Antibody substitutions against the sulfur carrier protein ThiS

The surface covered by the starting antibody Fv ran along a short strand of Capsulimonas ThiS and the loops beside it, then across to the strand leading into the C-terminal tail. It offered exposed hydrophobic side chains with charged ones around them. Every structure and binding effect described here was predicted by computation, and none was measured.

Target sequence: MKIIVNGDERACDEGATIGSFLEGRNLPSKMVVVEYNGEILRRELYGETSLSEGDVLEIVQMMAGG

Starting design: VH: QVQLVQSGAEVKKPGSSVKVSCKASGGSIDDFAISWVRQAPGQGLEWMGWILPEFGATNYAQKFQGRVIITADESSNTAYMELNSLKSEDTAVYYCAKQEVKTKPGGRLSVSSVFDIWGQGTMVTVSS VL: DIVLTQTPLSLPVSLGDQASISCRSSQSLSDAYAEYRMHWYLQKPGQSPKLLIYKLSNRASGVPDRFSGSGSGTDFTLKISRVEAEDLGVYFCSQNYFPKSITFGAGTKLELK

Heavy and light chain residues carry the prefixes H: and L:, and target residues carry none. Numbering is sequential along each chain rather than following an antibody scheme. At the start, CDR-H2 lay against Ile40 through Arg42 and reached Val60 and Met62, CDR-H3 ran alongside Glu39 through Arg42, and the light chain approached Glu35, Gly38 and Ile40. Each candidate was made from the best design so far and compared with it.

1. H:Ala57 to Phe enlarged a CDR-H2 residue that rested against Met62. The substitution was predicted to be harmful and was not kept. The candidate had no reliable bound position, so the cause was uncertain; the loop as it then stood may have accommodated the ring poorly.

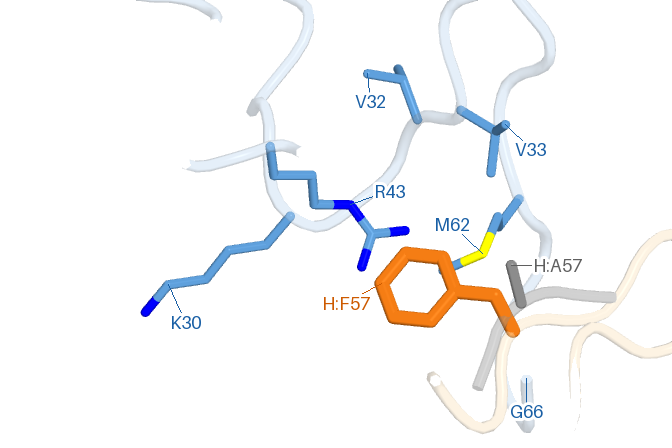
H:Ala57 to Phe is overlaid on the earlier pose near Val33, Arg43 and Met62, with the old side chain gray, the new one orange and target residues blue. In every panel, a dashed line is a polar contact in that particular model; the text goes by what most predictions agree on, which may be fewer bonds.

2. H:Ala57 to Met was paired with H:Arg108 to Asp in CDR-H3. The alanine had touched Met62, and the arginine had lain against Glu39 and Leu41. Predicted binding was reduced, and both were dropped. No dependable placement emerged. An acid beside Glu39 could be repelled, but the two effects could not be separated.

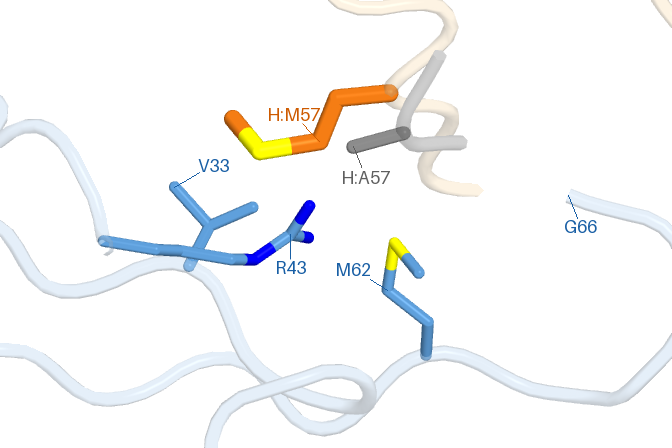
H:Ala57 to Met is overlaid on the earlier pose near Val33, Arg43 and Met62.

3. H:Arg108 to Tyr came with L:Pro99 to Ser. The arginine had contacted Glu39 and Leu41, and the CDR-L3 proline had covered Glu35, Ile40 and Val60. The pair underperformed in silico and was discarded. Its binding mode was unresolved, and either the missing positive charge or the missing proline ring could have mattered.

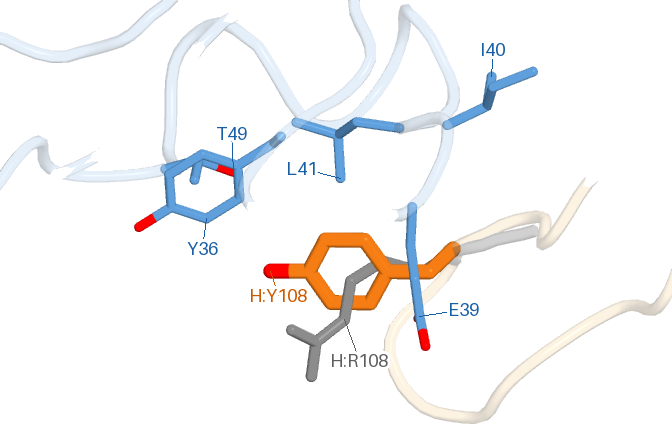
H:Arg108 to Tyr is shown with Tyr36, Glu39 and Leu41.

4. H:Val111 to Leu lengthened a CDR-H3 side chain that only grazed Ile40. The result was a predicted loss, so valine stayed. The complex could not be modelled with confidence, and so faint an original contact did not explain why.

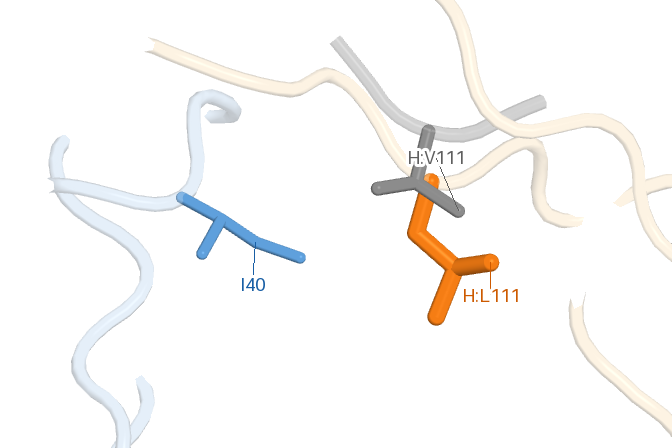
H:Val111 to Leu is shown beside Ile40.

5. H:Gly106 to Lys was combined with L:Phe98 to Ile. The CDR-H3 glycine had brushed Leu41 and Leu45, while the CDR-L3 phenylalanine had pressed against Ile40. Together they were predicted to be damaging, and neither was retained. The antibody's position became uncertain, perhaps because the loop needed glycine's flexibility or Ile40 needed the ring's cover.

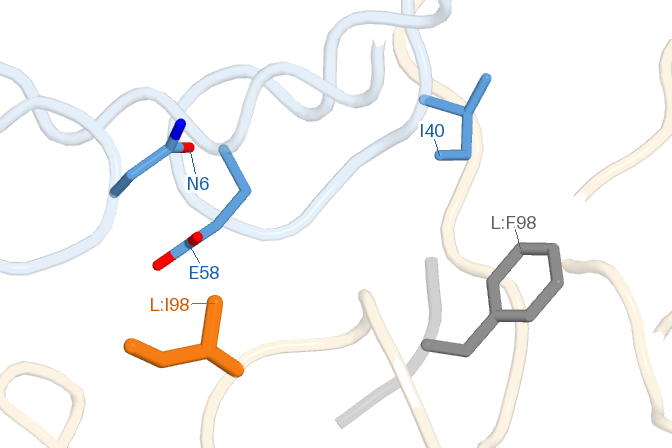
L:Phe98 to Ile is overlaid on the earlier pose near Asn6, Ile40 and Glu58.

6. L:Phe98 to His altered that same contact with Ile40, this time alone. Predicted binding was reduced, and phenylalanine remained. Although no trustworthy complex was available to inspect, a smaller, polar ring probably made a poorer partner for isoleucine's hydrocarbon side chain.

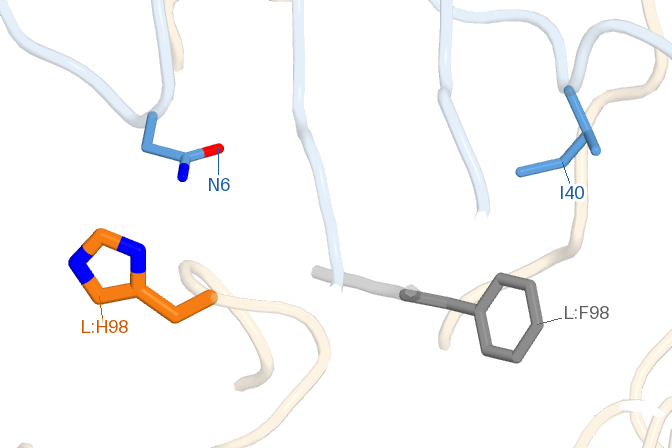
L:Phe98 to His is overlaid on the earlier pose near Asn6 and Ile40.

7. H:Ser110 to Arg put a long, positive side chain at a CDR-H3 position with no consistent target contact. It was predicted to be harmless but brought no clear advantage, and was not adopted. The arginine formed a salt bridge with Glu39. That acid already paired with H:Lys104, so a second partner may have added little.

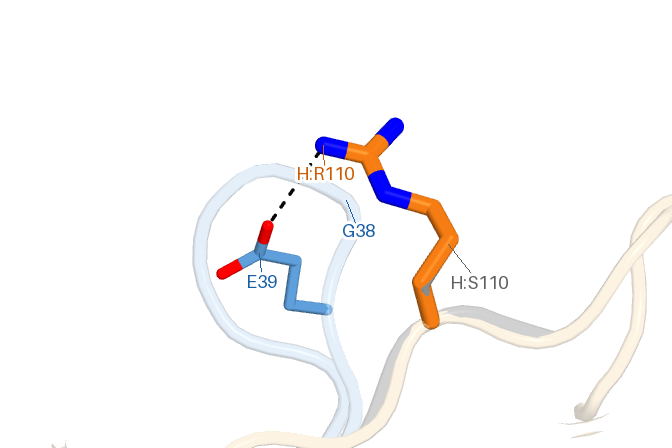
H:Ser110 to Arg is shown with Gly38 and Glu39.

8. H:Gly106 to Glu accompanied L:Phe98 to Asn, replacing the faint contact with Leu41 and Leu45 and the ring against Ile40. This candidate underperformed in silico and was set aside. It settled into no convincing arrangement. The result fitted a preference for phenylalanine beside Ile40, though the glutamate may have contributed.

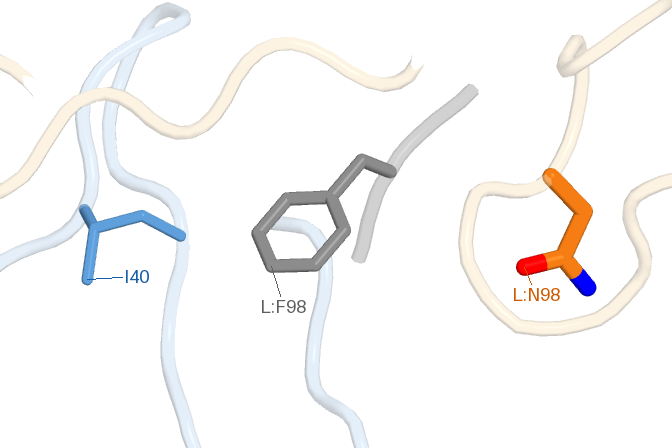
L:Phe98 to Asn is overlaid on the earlier pose beside Ile40.

9. H:Phe55 to Leu trimmed a CDR-H2 side chain that spanned Ile40, Leu41 and Arg42. The substitution was predicted to be helpful, and the candidate became the best design so far. Leucine stayed against Arg42, and its backbone hydrogen-bonded to Arg43. Elsewhere, L:Lys100 reached Glu58, and H:Gly107 exchanged its backbone-to-backbone bond with Arg42 for another hydrogen bond to that residue. A smaller hydrophobic group may have let the loop seat better.

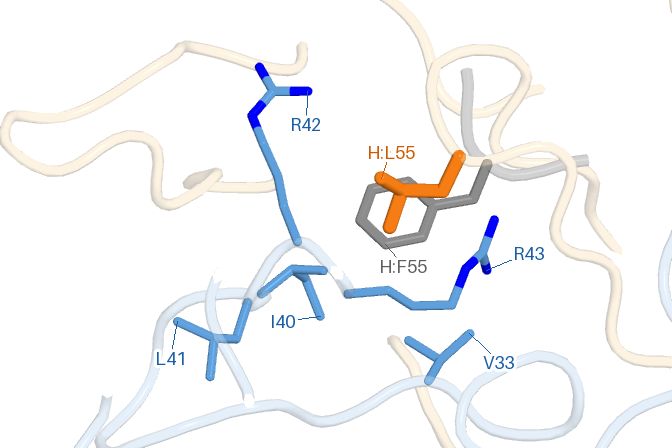
H:Phe55 to Leu is shown with Ile40, Leu41, Arg42 and Arg43.

10. H:Gly107 to Pro changed the CDR-H3 residue whose backbone bonded to Arg42. A large predicted loss followed, and glycine was kept. No credible docked structure remained. Proline restricts backbone angles and lacks an amide hydrogen, so it likely disrupted the loop shape that supported this bond.

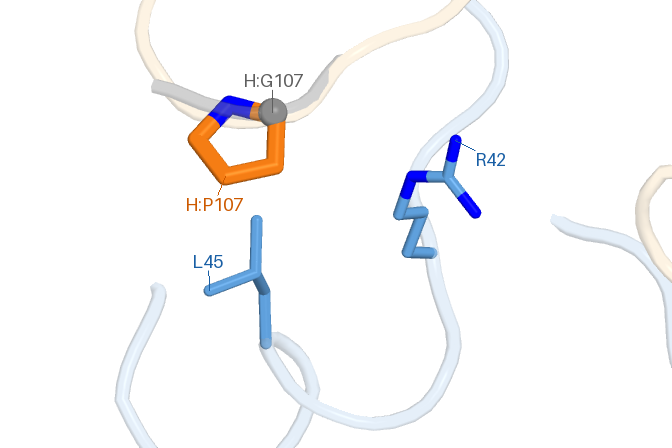
H:Gly107 to Pro is shown with Arg42 and Leu45.

11. H:Leu55 to Ser shortened the residue that leaned on Arg42 and bonded through its backbone to Arg43. It was predicted to be severely damaging, so leucine stayed. The binding mode was no longer well defined. Unlike leucine or phenylalanine, serine was probably too small and polar to cover the aliphatic stem of Arg42.

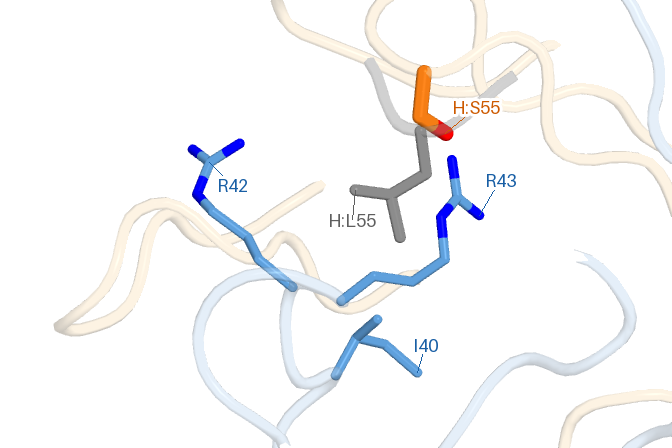
H:Leu55 to Ser is overlaid on the earlier pose near Ile40, Arg42 and Arg43.

12. H:Thr58 to Trp enlarged a CDR-H2 residue that scarcely reached Met62 and Met63. Predicted binding was improved, and tryptophan joined H:Leu55 in the best design so far. It packed against Met62 and hydrogen-bonded to the backbone of Met63, while H:Trp50 gained contact with Val33 and H:Ile69 with Gly65. The indole, offering both a broad face and a hydrogen bond donor, plausibly helped hold the target's tail.

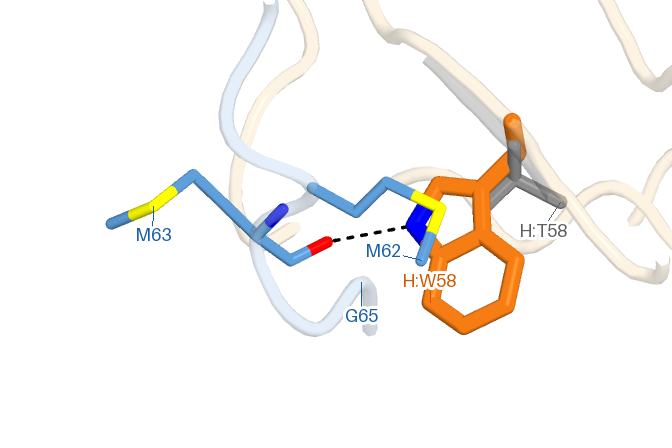
H:Thr58 to Trp is shown with Met62, Met63 and Gly65.

13. H:Trp58 to Gln replaced the ring that engaged Met62 and the Met63 backbone. This was predicted to be harmful, and tryptophan was retained. Glutamine hardly reached Met62. H:Ala57 picked up Met62 and L:Pro99 picked up Val33, but the contacts of H:Trp50 with Val33, H:Asn59 with Val60 and H:Ile69 with Gly65 disappeared. Hydrogen bonding capacity without a broad ring seemed insufficient.

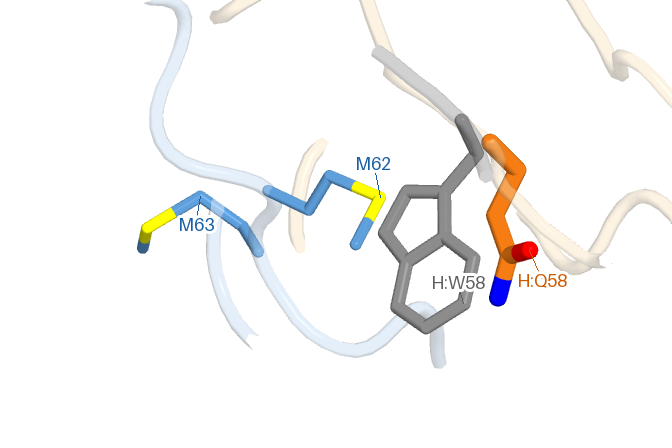
H:Trp58 to Gln is shown with Met62 and Met63.

14. H:Trp58 to Thr was tried with L:Pro99 to Ile. The tryptophan had held Met62 and Met63, and the proline had met Glu35, Ile40 and Val60. The combination gave a predicted loss and was dropped. Isoleucine added Val33 and Glu58 to proline's contacts, but threonine only skimmed Met62. H:Asn59 left Val60, H:Tyr60 left Gly65, and L:Arg37 lost its salt bridge with Glu35. Removing tryptophan was a plausible cause, leaving isoleucine's own effect unknown.

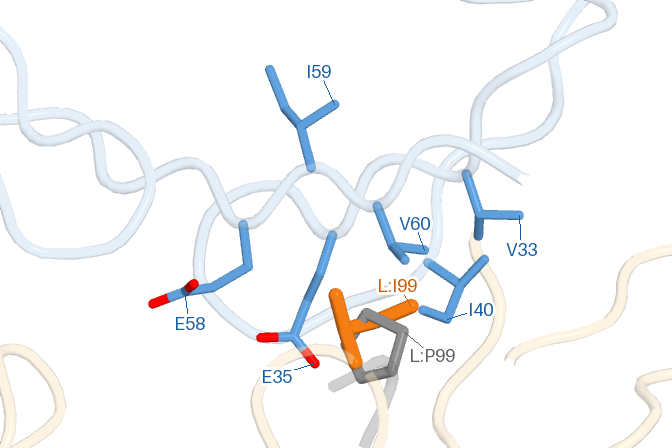
L:Pro99 to Ile is shown with Val33, Glu35, Ile40, Glu58 and Val60.

15. H:Leu109 to Ile was joined by L:Tyr33 to Ser. The CDR-H3 leucine had packed against Ile40 and paired with its backbone; the CDR-L1 tyrosine had hydrogen-bonded to Glu35 and lain against Gly38. Predicted binding was reduced, and neither went forward. Isoleucine preserved both interactions and added Arg42, whereas serine made no lasting contact. That pointed toward the missing tyrosine without isolating it.

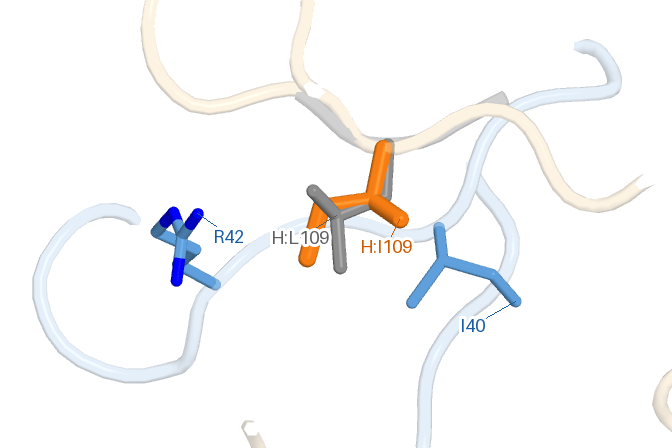
H:Leu109 to Ile is shown with Ile40 and Arg42.

16. H:Leu109 to Tyr introduced a ring at the residue that met Ile40 through both side chain and backbone. It was predicted to be tolerated, with binding about unchanged, so leucine stayed. The backbone bond survived, while the side chain moved to Arg42, packing and hydrogen-bonding there. H:Leu55 gained Ile40 and H:Lys104 gained Glu39, but the L:Arg37 salt bridge with Glu35 was lost. These exchanges may have cancelled out.

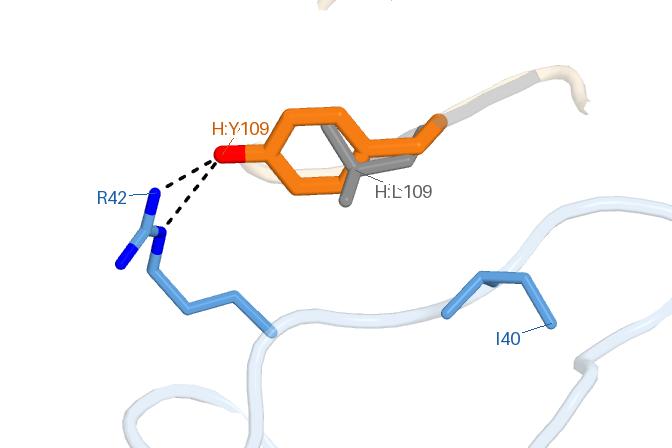
H:Leu109 to Tyr is shown with Ile40 and Arg42.

17. H:Ala57 to Phe and H:Ser110 to Arg were revisited together, now alongside H:Leu55 and H:Trp58. The alanine had only grazed Val33, Arg43 and Met62, and the serine had no regular partner. The candidate outperformed the best design so far in silico, and both substitutions were kept. Phenylalanine packed among Val33, Ile40, Arg43 and Met62, and arginine hydrogen-bonded to the Gly38 backbone. H:Lys104 gained Glu39 and L:Pro99 gained Glu58, while H:Leu55 lost its bond to Arg43. The earlier CDR-H2 substitutions may have made room for the ring, but neither new residue was tested alone in this setting.

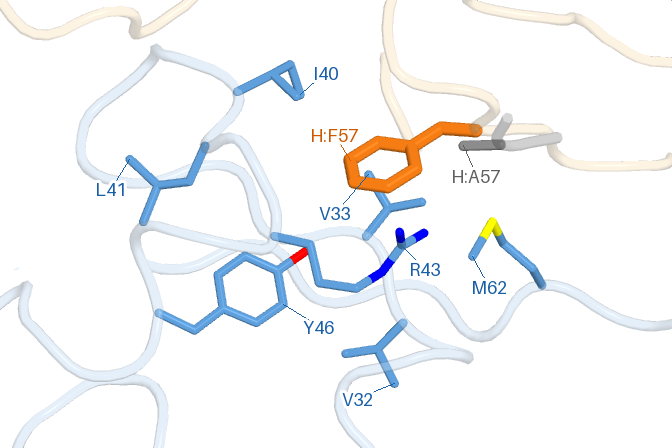
H:Ala57 to Phe is shown with Val33, Ile40, Arg43 and Met62.

Candidate 17 was the best overall, carrying H:Phe55 to Leu, H:Ala57 to Phe, H:Thr58 to Trp and H:Ser110 to Arg. Its predicted binding was far better than the starting design's, and its interface was modelled with confidence.

Final design: VH: QVQLVQSGAEVKKPGSSVKVSCKASGGSIDDFAISWVRQAPGQGLEWMGWILPELGFWNYAQKFQGRVIITADESSNTAYMELNSLKSEDTAVYYCAKQEVKTKPGGRLRVSSVFDIWGQGTMVTVSS VL: DIVLTQTPLSLPVSLGDQASISCRSSQSLSDAYAEYRMHWYLQKPGQSPKLLIYKLSNRASGVPDRFSGSGSGTDFTLKISRVEAEDLGVYFCSQNYFPKSITFGAGTKLELK

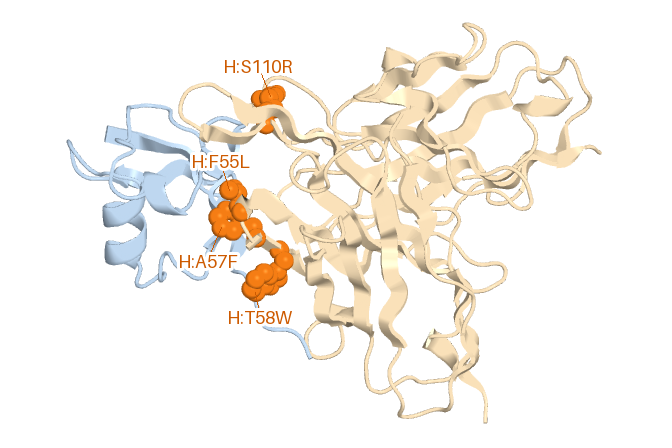
The whole final complex is shown with the target pale blue, the binder pale orange and the side chains that differ from the start as orange spheres.

The predictions favored hydrophobic cover over Val33, Ile40, Val60 and Met62. In CDR-H2, that meant leucine at H:55 against Arg42 and tryptophan at H:58 against Met62 and the Met63 backbone, with the tail continuing onto the heavy framework. Phenylalanine at H:57 was favored only in the company of those two and H:Arg110. The light chain's preferred set comprised L:Phe98 on Ile40, L:Pro99 across the hydrophobic patch and L:Tyr33 bonded to Glu35, although the last two were never varied alone.

In CDR-H3, the predictions favored glycine at H:107 and a backbone bond from H:109 to Ile40, which leucine and tyrosine both supported. Positive residues complemented the target's acids, with H:Arg108 and H:Lys104 at Glu39 and L:Lys100 at Glu58, though an extra salt bridge alone gave no predicted gain. The substitutions to avoid, on these predictions, were above all proline at H:107 and serine at H:55, followed by smaller polar residues at H:58 or L:98 and leucine at H:111.